# Nanobody mutations at the helix and strand surface of Pcc1

Target, transcription factor Pcc1 from Mortierellaceae: MAAATTATTTSALSERLTLQIPFPSARLAKIAADVLDVDKDLKPEVSQRLISTQDNILTLDFQTTTLKLLRTVVNSSMEMIQMVVNTMGTFDTEAEA

Starting binder, a nanobody (VHH): QVQLQESGGGLVQAGGSLRLSCAVSGIIFSRNPMYWYRQAPGKQRELVAIINKGGFAAYADSAKGRFTISRDNTKNTVYLQMDNLKPEDTAVYYCNAMSGDPDYWGQGTQVTVSS

Backbone model:
Amino acid sequence: MAAATTATTTSALSERLTLQIPFPSARLAKIAADVLDVDKDLKPEVSQRLISTQDNILTLDFQTTTLKLLRTVVNSSMEMIQMVVNTMGTFDTEAEA
Amino acid sequence: QVQLQESGGGLVQAGGSLRLSCAVSGIIFSRNPMYWYRQAPGKQRELVAIINKGGFAAYADSAKGRFTISRDNTKNTVYLQMDNLKPEDTAVYYCNAMSGDPDYWGQGTQVTVSS
Repeated sequence: MAAATTATTTSALSERLTLQIPFPSARLAKIAADVLDVDKDLKPEVSQRLISTQDNILTLDFQTTTLKLLRTVVNSSMEMIQMVVNTMGTFDTEAEA
Repeated sequence: QVQLQESGGGLVQAGGSLRLSCAVSGIIFSRNPMYWYRQAPGKQRELVAIINKGGFAAYADSAKGRFTISRDNTKNTVYLQMDNLKPEDTAVYYCNAMSGDPDYWGQGTQVTVSS
């Protein structure tokens, strides 16, 4: 008997959200990604955040076990992005589209 | 105690638009992120959009490009503008504004999109 079929797996991370955030430049998107990467996941079996950039777009992919945890990690990430944008002074009056 | 009152739902033809509102009391609105969720029959409640206290917004894939979340801190109200509606957007829509308490959900507002 083969015990190769272990893929009963991933329903535990059932809450998902993907965010795509445009920045004025690829450099700024990368800076934001680096700042967020400092805030690493504590327990990957209950929360995962994948951070990537593509040109000027920062992409965050969240997966968590509960909606409450999803809200927490998403909000924390958004607060940190807001701080990065404010610090760079590129967040003028036209960011809300 | 936290009170959330959703409104603005209704029946609309595919391709149409609706604007949902959620009046919030019992918390300091300007210091809290606001969320819109939806729940279709037989499905799990899912996050649609979030707006943080500073006005920065983010969207689930199903909503991007078609929905816009906004807030008015002078009216303690969060909005969801929904454009180019599709039948799969049919659901009860809920707002949420948690400040560390147990989750409170209002009655929601029904959105029905006919083909």

The target site combines a helical surface, from Leu67 to Val85, with a strand from Arg16 to Ile21. Initially, the nanobody's Tyr35, Tyr37, Asn96 and Asp103 gather around target Arg71, while Ile50, Phe56 and Ala58 in its CDR2 loop meet a hydrophobic patch around target Met78. Numbering is sequential along each chain, rather than by an antibody scheme.

Every structure and every effect on binding described here is computed, not measured. Each candidate mutates the best design so far and is compared with it.

## The Arg71 region and the CDR2 patch

The first candidate has valine in place of Pro33, aspartate in place of Tyr59, glycine in place of Met98 and glutamate in place of Asp103. Computed binding goes down. Glu103 does not keep the salt bridge that Asp103 makes with target Arg71, and Val33 only grazes target Asn75, against which proline packs. Binder Tyr37 and Ile50 also lose packing. These losses may all contribute, and the starting design is retained.

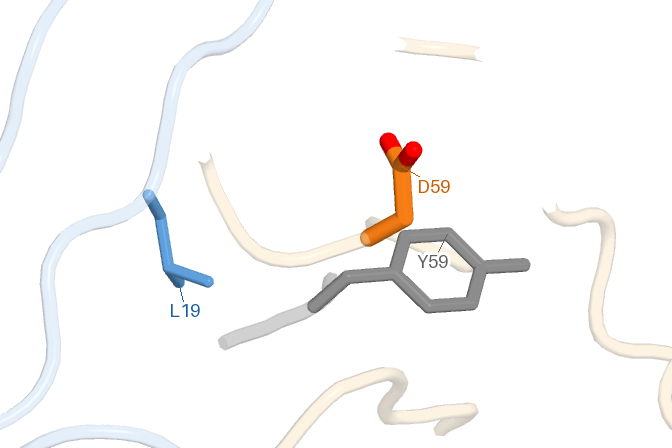
Aspartate in place of Tyr59 near target Leu19, with the old side chain gray, the new one orange and target residues blue, as in all close-ups. Dashes in these pictures mark polar contacts in a single prediction; the text goes by what most predictions agree on, which may be fewer bonds.

Serine in place of Gly54, leucine in place of both Phe56 and Ala57, and lysine in place of Ala58 are expected to reduce affinity sharply. No reliable complex is predicted. In the starting design, Phe56 rests on target Ile21, Met78 and Ile81, and Ala58 on target Leu19 and Met78. Losing the ring and bringing a long, charged side chain into this nonpolar patch are both plausible causes.

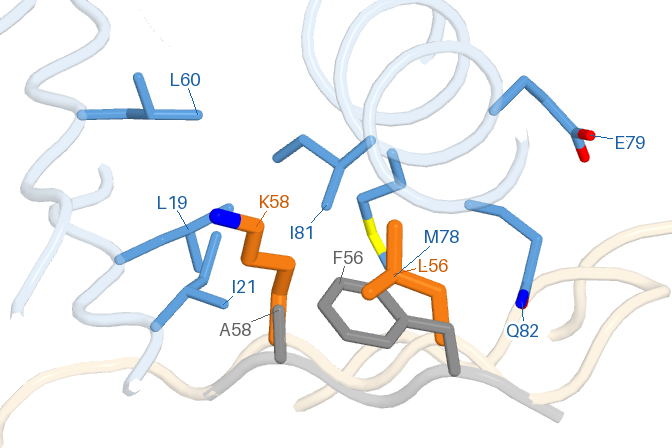
Lysine in place of Ala58 and leucine in place of Phe56, superposed on the earlier pose near target Leu19, Ile21, Met78 and Ile81.

With valine in place of Asn52, asparagine in place of Gly54, aspartate in place of Phe56 and phenylalanine in place of Met98, computed binding goes down steeply. The binder's placement becomes uncertain. Of the four original residues, only Phe56 packs firmly on the target, so a carboxylate at its hydrophobic site is the likeliest problem.

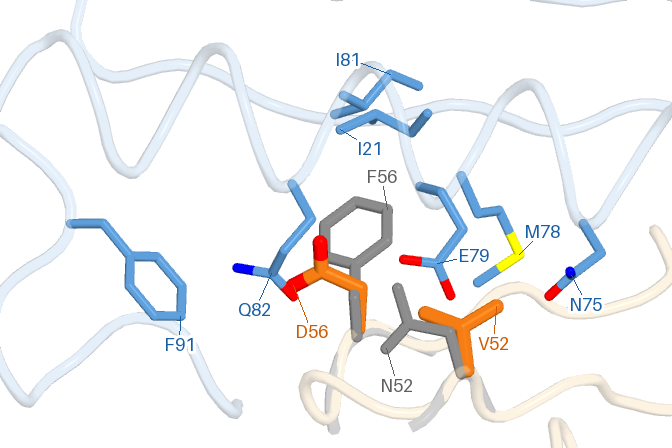
Aspartate in place of Phe56 and valine in place of Asn52, overlaid on the earlier pose beside target Ile21, Asn75, Met78 and Ile81.

The next candidate combines valine in place of Ile50, aspartate in place of Asn52, alanine in place of Tyr59 and valine in place of Asp103. It is expected to reduce affinity greatly and has no dependable pose. The mutations shorten a side chain that packs on target Val74, Asn75 and Met78, and remove the charge paired with target Arg71. Their separate effects are unresolved.

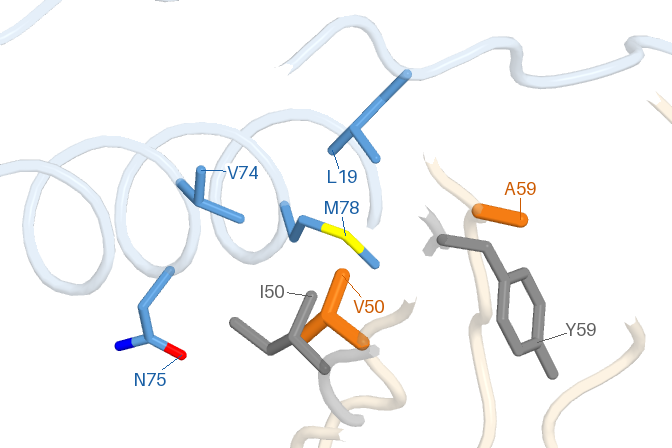
Valine in place of Ile50 and alanine in place of Tyr59, with target Leu19, Val74, Asn75 and Met78.

Leucine in place of Phe56 together with isoleucine in place of Ala58 sends computed binding far down, again without a credible complex. Both new residues are hydrophobic, which suggests that shape also matters around target Met78. Leucine lacks the ring's broad face, and branched isoleucine may not fit where alanine does.

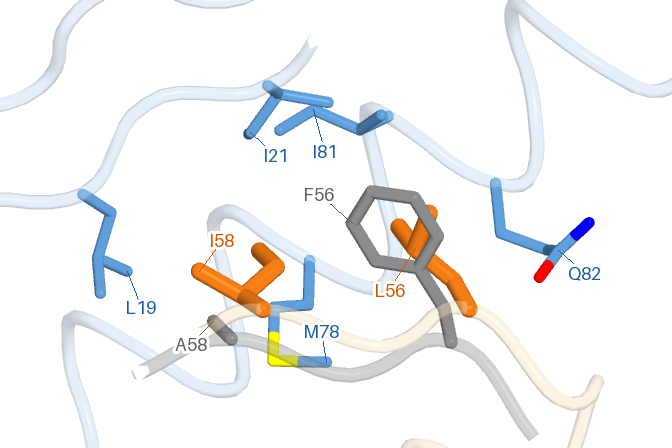
Leucine in place of Phe56 and isoleucine in place of Ala58, among target Leu19, Ile21, Met78 and Ile81.

## CDR1 opposite Arg71

Serine in place of Asn32 with leucine in place of Tyr35 is expected to enhance affinity. Neither residue at position 32 holds a contact, and Leu35 packs on target Arg71 as tyrosine does. The differences lie elsewhere: binder Met98 now packs on Arg71, Asp103 forms a salt bridge with target Lys68, and Phe56 trades target Met78 for Gln82, while Tyr37 loses its packing on Arg71. A smaller residue at 35 may let its neighbors settle differently. Both mutations are carried forward.

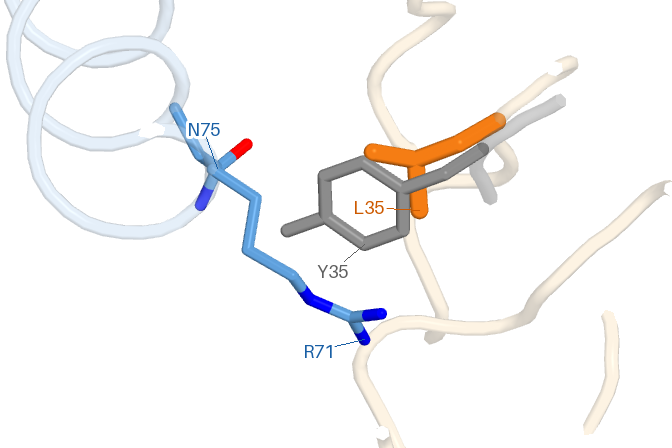
Leucine in place of Tyr35, beside target Arg71 and Asn75.

With glutamate in place of Leu35 as the only mutation, computed binding goes up. Nonpolar packing on target Arg71 gives way to a salt bridge, and this charge pairing probably explains the gain. In the framework, binder Asp61 gains a salt bridge to target Arg16 and Lys64 a hydrogen bond to target Thr18. Binder Asn96 loses its hydrogen bond to Arg71, and Asp103 its bridge to target Lys68. This candidate becomes the best design so far.

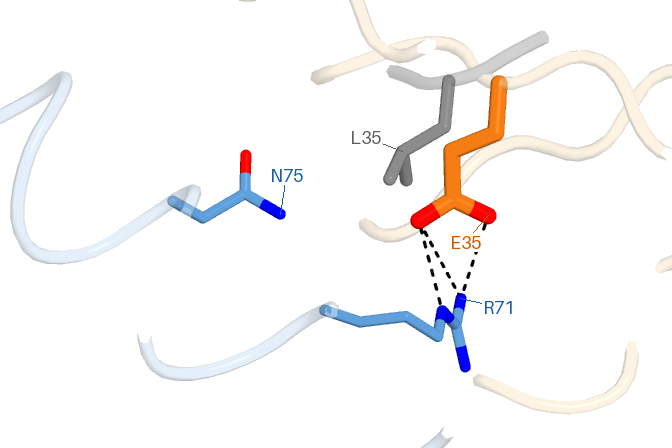
Glutamate in place of Leu35, with target Arg71 and Asn75.

## CDR2 between helix and strand, with CDR1 and CDR3

Tyrosine in place of Phe56 and glutamate in place of Met98 are together expected to reduce affinity. Tyr56 keeps the packing on target Ile21, Ile81 and Gln82 but loses Met78, which Phe56 touches in the best design so far. Glu98 gives up methionine's packing on target Arg71 and Asn75 without forming a salt bridge, and binder Tyr37 loses its hydrogen bond to Arg71. Contacts thus appear to be lost without compensation, and the pair is set aside.

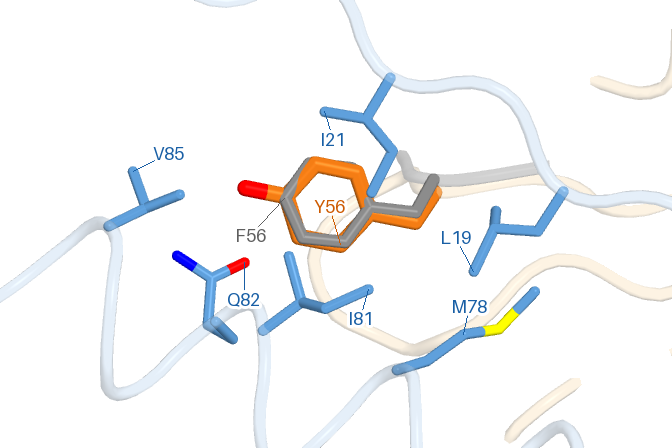
Tyrosine in place of Phe56, near target Ile21, Met78, Ile81 and Gln82.

Another candidate carries tyrosine in place of Glu35, asparagine in place of Gly54, and leucine in place of both Phe56 and Ala58. Computed binding goes down sharply, and no pose can be trusted. It removes Glu35's salt bridge to target Arg71 and the ring at 56, and enlarges a residue that now sits against target Leu17 and Leu19. Any of these could be responsible.

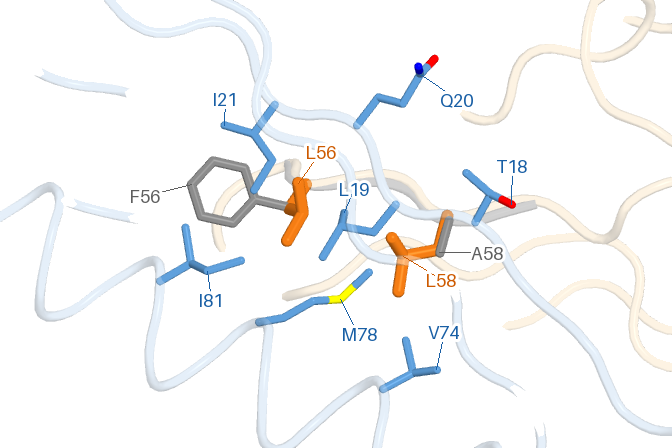
Leucine in place of Ala58 and Phe56, superposed on the earlier pose with target Leu19, Ile21, Val74 and Met78.

A large reduction in affinity is expected from lysine in place of Ile50, leucine in place of Lys53, arginine in place of Gly54 and phenylalanine in place of Ala58. The complex is not reliably defined. Lys50 would bring charge to the nonpolar surface of target Leu17, Val74 and Met78, and Phe58 would add bulk beside it. Leu53 cannot maintain lysine's salt bridge with target Glu79.

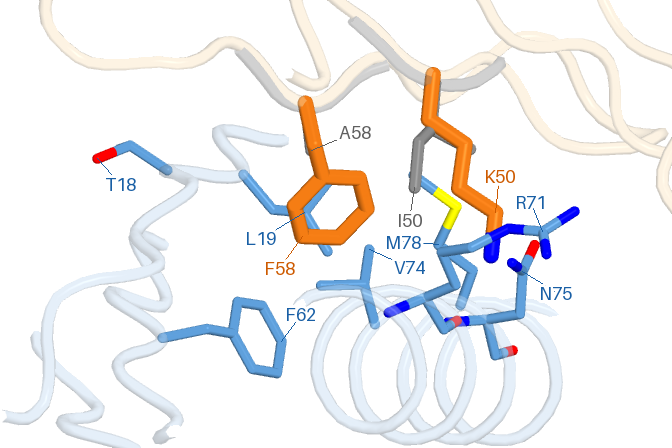
Phenylalanine in place of Ala58 and lysine in place of Ile50, overlaid on the earlier pose near target Leu19, Val74 and Met78.

For lysine in place of Asn52 with phenylalanine in place of Ala57, computed binding goes down by a wide margin. Lys52 keeps the packing on target Met78 and adds a salt bridge to Glu79, while Phe57 only brushes target Leu19. However, binder Asp61 and Lys64 lose their bonds to target Arg16 and Thr18, and Pro33 comes away from target Asn75. New contacts at target Leu67 and Arg71 suggest a shift toward the helix at the strand's expense.

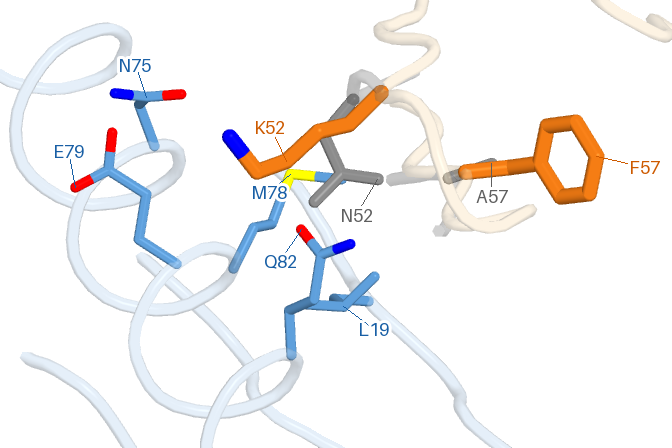
Lysine in place of Asn52 and phenylalanine in place of Ala57, with target Leu19, Met78 and Glu79.

Valine in place of Ile50, tyrosine in place of Gly54, leucine in place of Ala58 and phenylalanine in place of Tyr59 are expected to reduce affinity severely. No convincing pose emerges. Tyr59 hydrogen-bonds to target Thr18 backbone to backbone, which phenylalanine could also do. Altered packing at 50 and 58, both against target Leu17, is a more likely cause, though bulk at 54 may contribute.

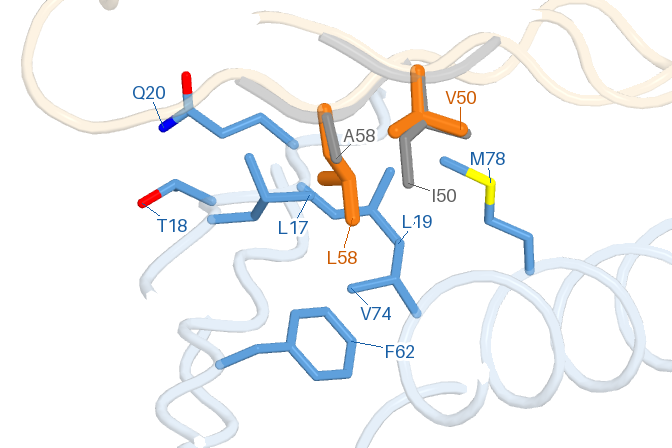
Leucine in place of Ala58 and valine in place of Ile50, superposed on the earlier pose by target Leu17, Leu19, Val74 and Met78.

With asparagine in place of Gly54, tyrosine in place of Phe56, glutamate in place of Met98 and valine in place of Pro102, computed binding goes up. Asn54 packs on target Gln82, which glycine hardly reaches. Tyr56 retains all of phenylalanine's packing and adds a hydrogen bond to Gln82. Glu98 and Val102 make little or no contact, but binder Asn96 and Asp103 regain their bonds to target Arg71. Since Tyr56 and Glu98 alone lower computed binding, the gain depends on Asn54, Val102 or both, perhaps because Asn54 helps seat the tyrosine. All four mutations are carried forward.

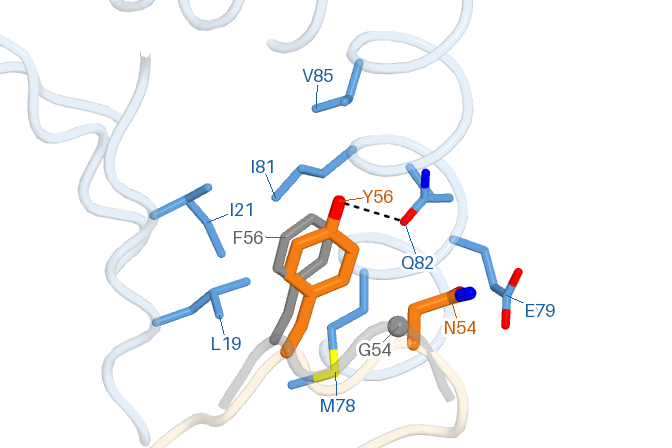
Tyrosine in place of Phe56 and asparagine in place of Gly54, near target Ile21, Met78, Ile81 and Gln82.

Tryptophan in place of Ala58, on its own, is expected to reduce affinity drastically and leaves no reliable complex. Alanine's methyl group packs on target Leu17 and Leu19, next to the backbone hydrogen bond from binder Tyr59. An indole ring probably cannot fit without pushing the two chains apart.

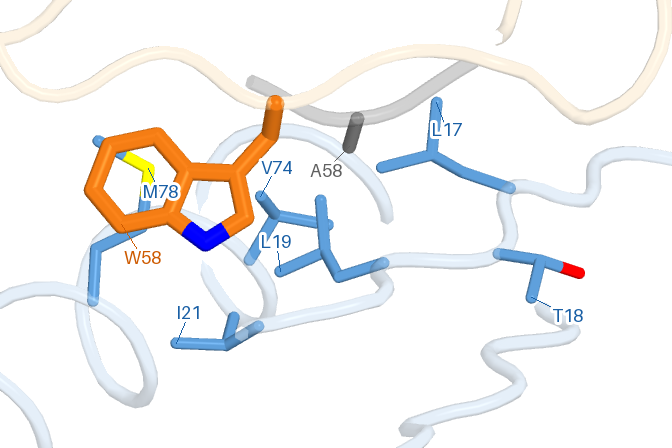
Tryptophan in place of Ala58, among target Leu17, Leu19, Val74 and Met78.

Computed binding goes down steeply with phenylalanine in place of Tyr56, arginine in place of Ala57, aspartate in place of Tyr59 and glycine in place of Asp103. Phe56 packs as before but cannot hydrogen-bond to target Gln82, and Gly103 forfeits the salt bridge to target Arg71. Arg57 remains peripheral, and Asp59 keeps the backbone bond to target Thr18. The binder's Asp61 also approaches the target's own Asp61, so repulsion may add to the cost of the lost polar contacts.

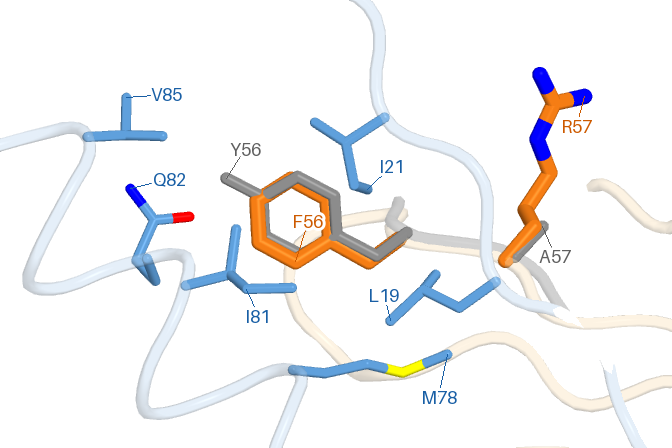
Phenylalanine in place of Tyr56 and arginine in place of Ala57, with target Leu19, Ile21, Met78 and Gln82.

Alanine in place of Pro33, tyrosine in place of Glu35, glycine in place of Asn54 and methionine in place of Glu98 are expected to reduce affinity substantially. Tyr35 packs on target Arg71 and hydrogen-bonds to Asn75, but the salt bridge is gone. Ala33 loosens its hold on target Asn75, and Gly54 leaves target Gln82. Renewed packing of Met98 on Arg71 apparently does not make up for these losses.

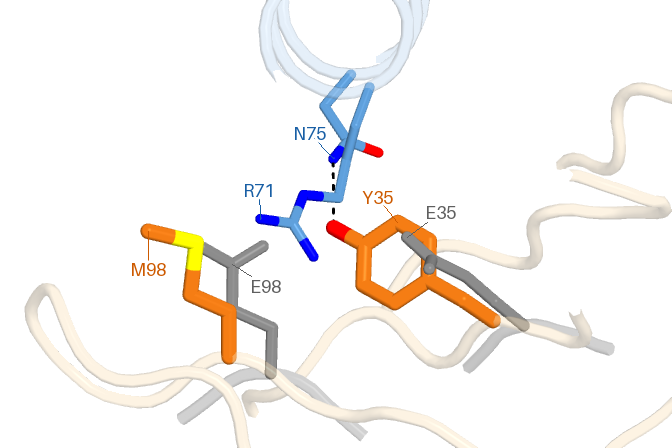
Tyrosine in place of Glu35 and methionine in place of Glu98, beside target Arg71 and Asn75.

## Positions 58 and 50 beside Leu17

When isoleucine in place of Ala58 is the sole mutation, computed binding goes far down and the pose becomes uncertain. Isoleucine suits the nonpolar character of target Leu17 and Leu19, so size and branching are the probable obstacles. Every larger residue tried here, alone or in combination, accompanies a large predicted loss.

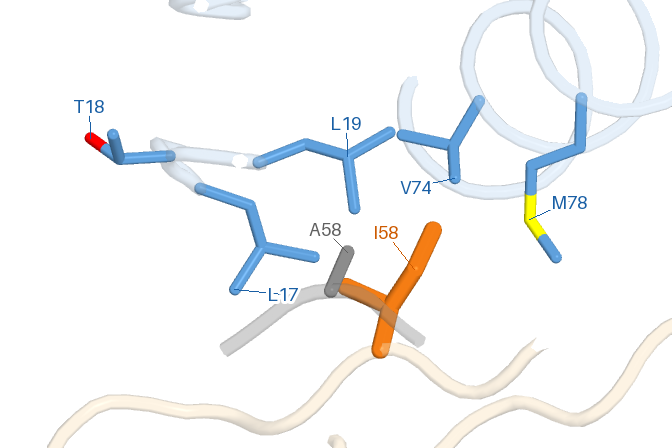
Isoleucine in place of Ala58, near target Leu17, Thr18, Leu19 and Met78.

Aspartate in place of Ile50 is expected to reduce affinity greatly, with no dependable complex. Isoleucine packs on target Leu17 and Val74. A shorter, charged side chain would give up that packing and probably be shielded from water without a partner.

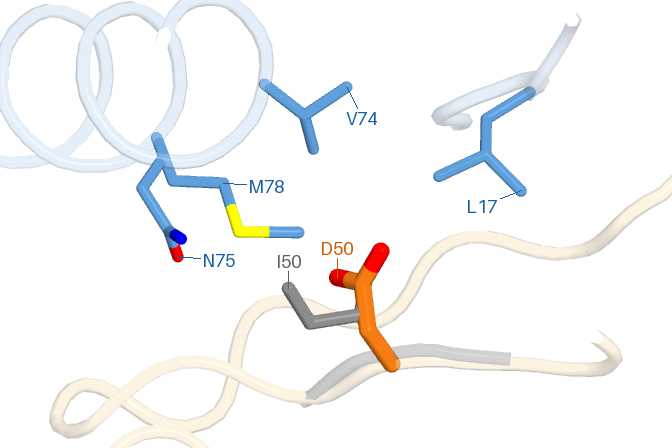
Aspartate in place of Ile50, overlaid on the earlier pose with target Leu17, Val74, Asn75 and Met78.

## The interface as a whole

The best design overall carries Ser32, Glu35, Asn54, Tyr56, Glu98 and Val102. Its computed binding is far above that of the starting nanobody, and its interface is predicted with confidence.

Final sequence: QVQLQESGGGLVQAGGSLRLSCAVSGIIFSRSPMEWYRQAPGKQRELVAIINKNGYAAYADSAKGRFTISRDNTKNTVYLQMDNLKPEDTAVYYCNAESGDVDYWGQGTQVTVSS

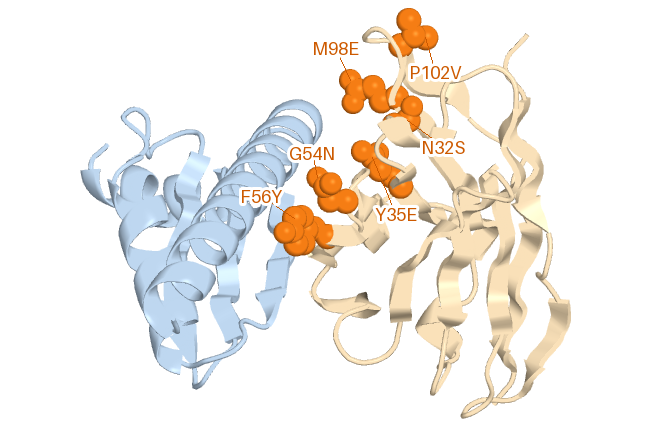
The final complex, with the target pale blue, the binder pale orange and side chains that differ from the start as orange spheres.

The predictions favor acidic and polar partners around target Arg71. Glutamate at binder position 35 has the most direct support, and Asp103, Asn96 and Tyr37 complete the group. Proline at 33 covers the nearby target Asn75.

On the hydrophobic patch, they favor a close fit: isoleucine at 50 against target Leu17 and Val74, a small alanine at 58 against Leu17 and Leu19, and an aromatic ring at 56 across Ile21, Met78 and Ile81. In the best design that ring is tyrosine, which joins binder Asn54 in engaging target Gln82. At the edges, binder Lys53 pairs with target Glu79, while binder Asp61, Lys64 and the backbone of Tyr59 hold the target strand at Arg16 and Thr18.

The clearest things to avoid are a larger residue at 58 and a charge at 50. On evidence from combined mutations, the predictions also disfavor losing the ring at 56, replacing Asp103, and gaining helix contacts at the cost of those along the strand.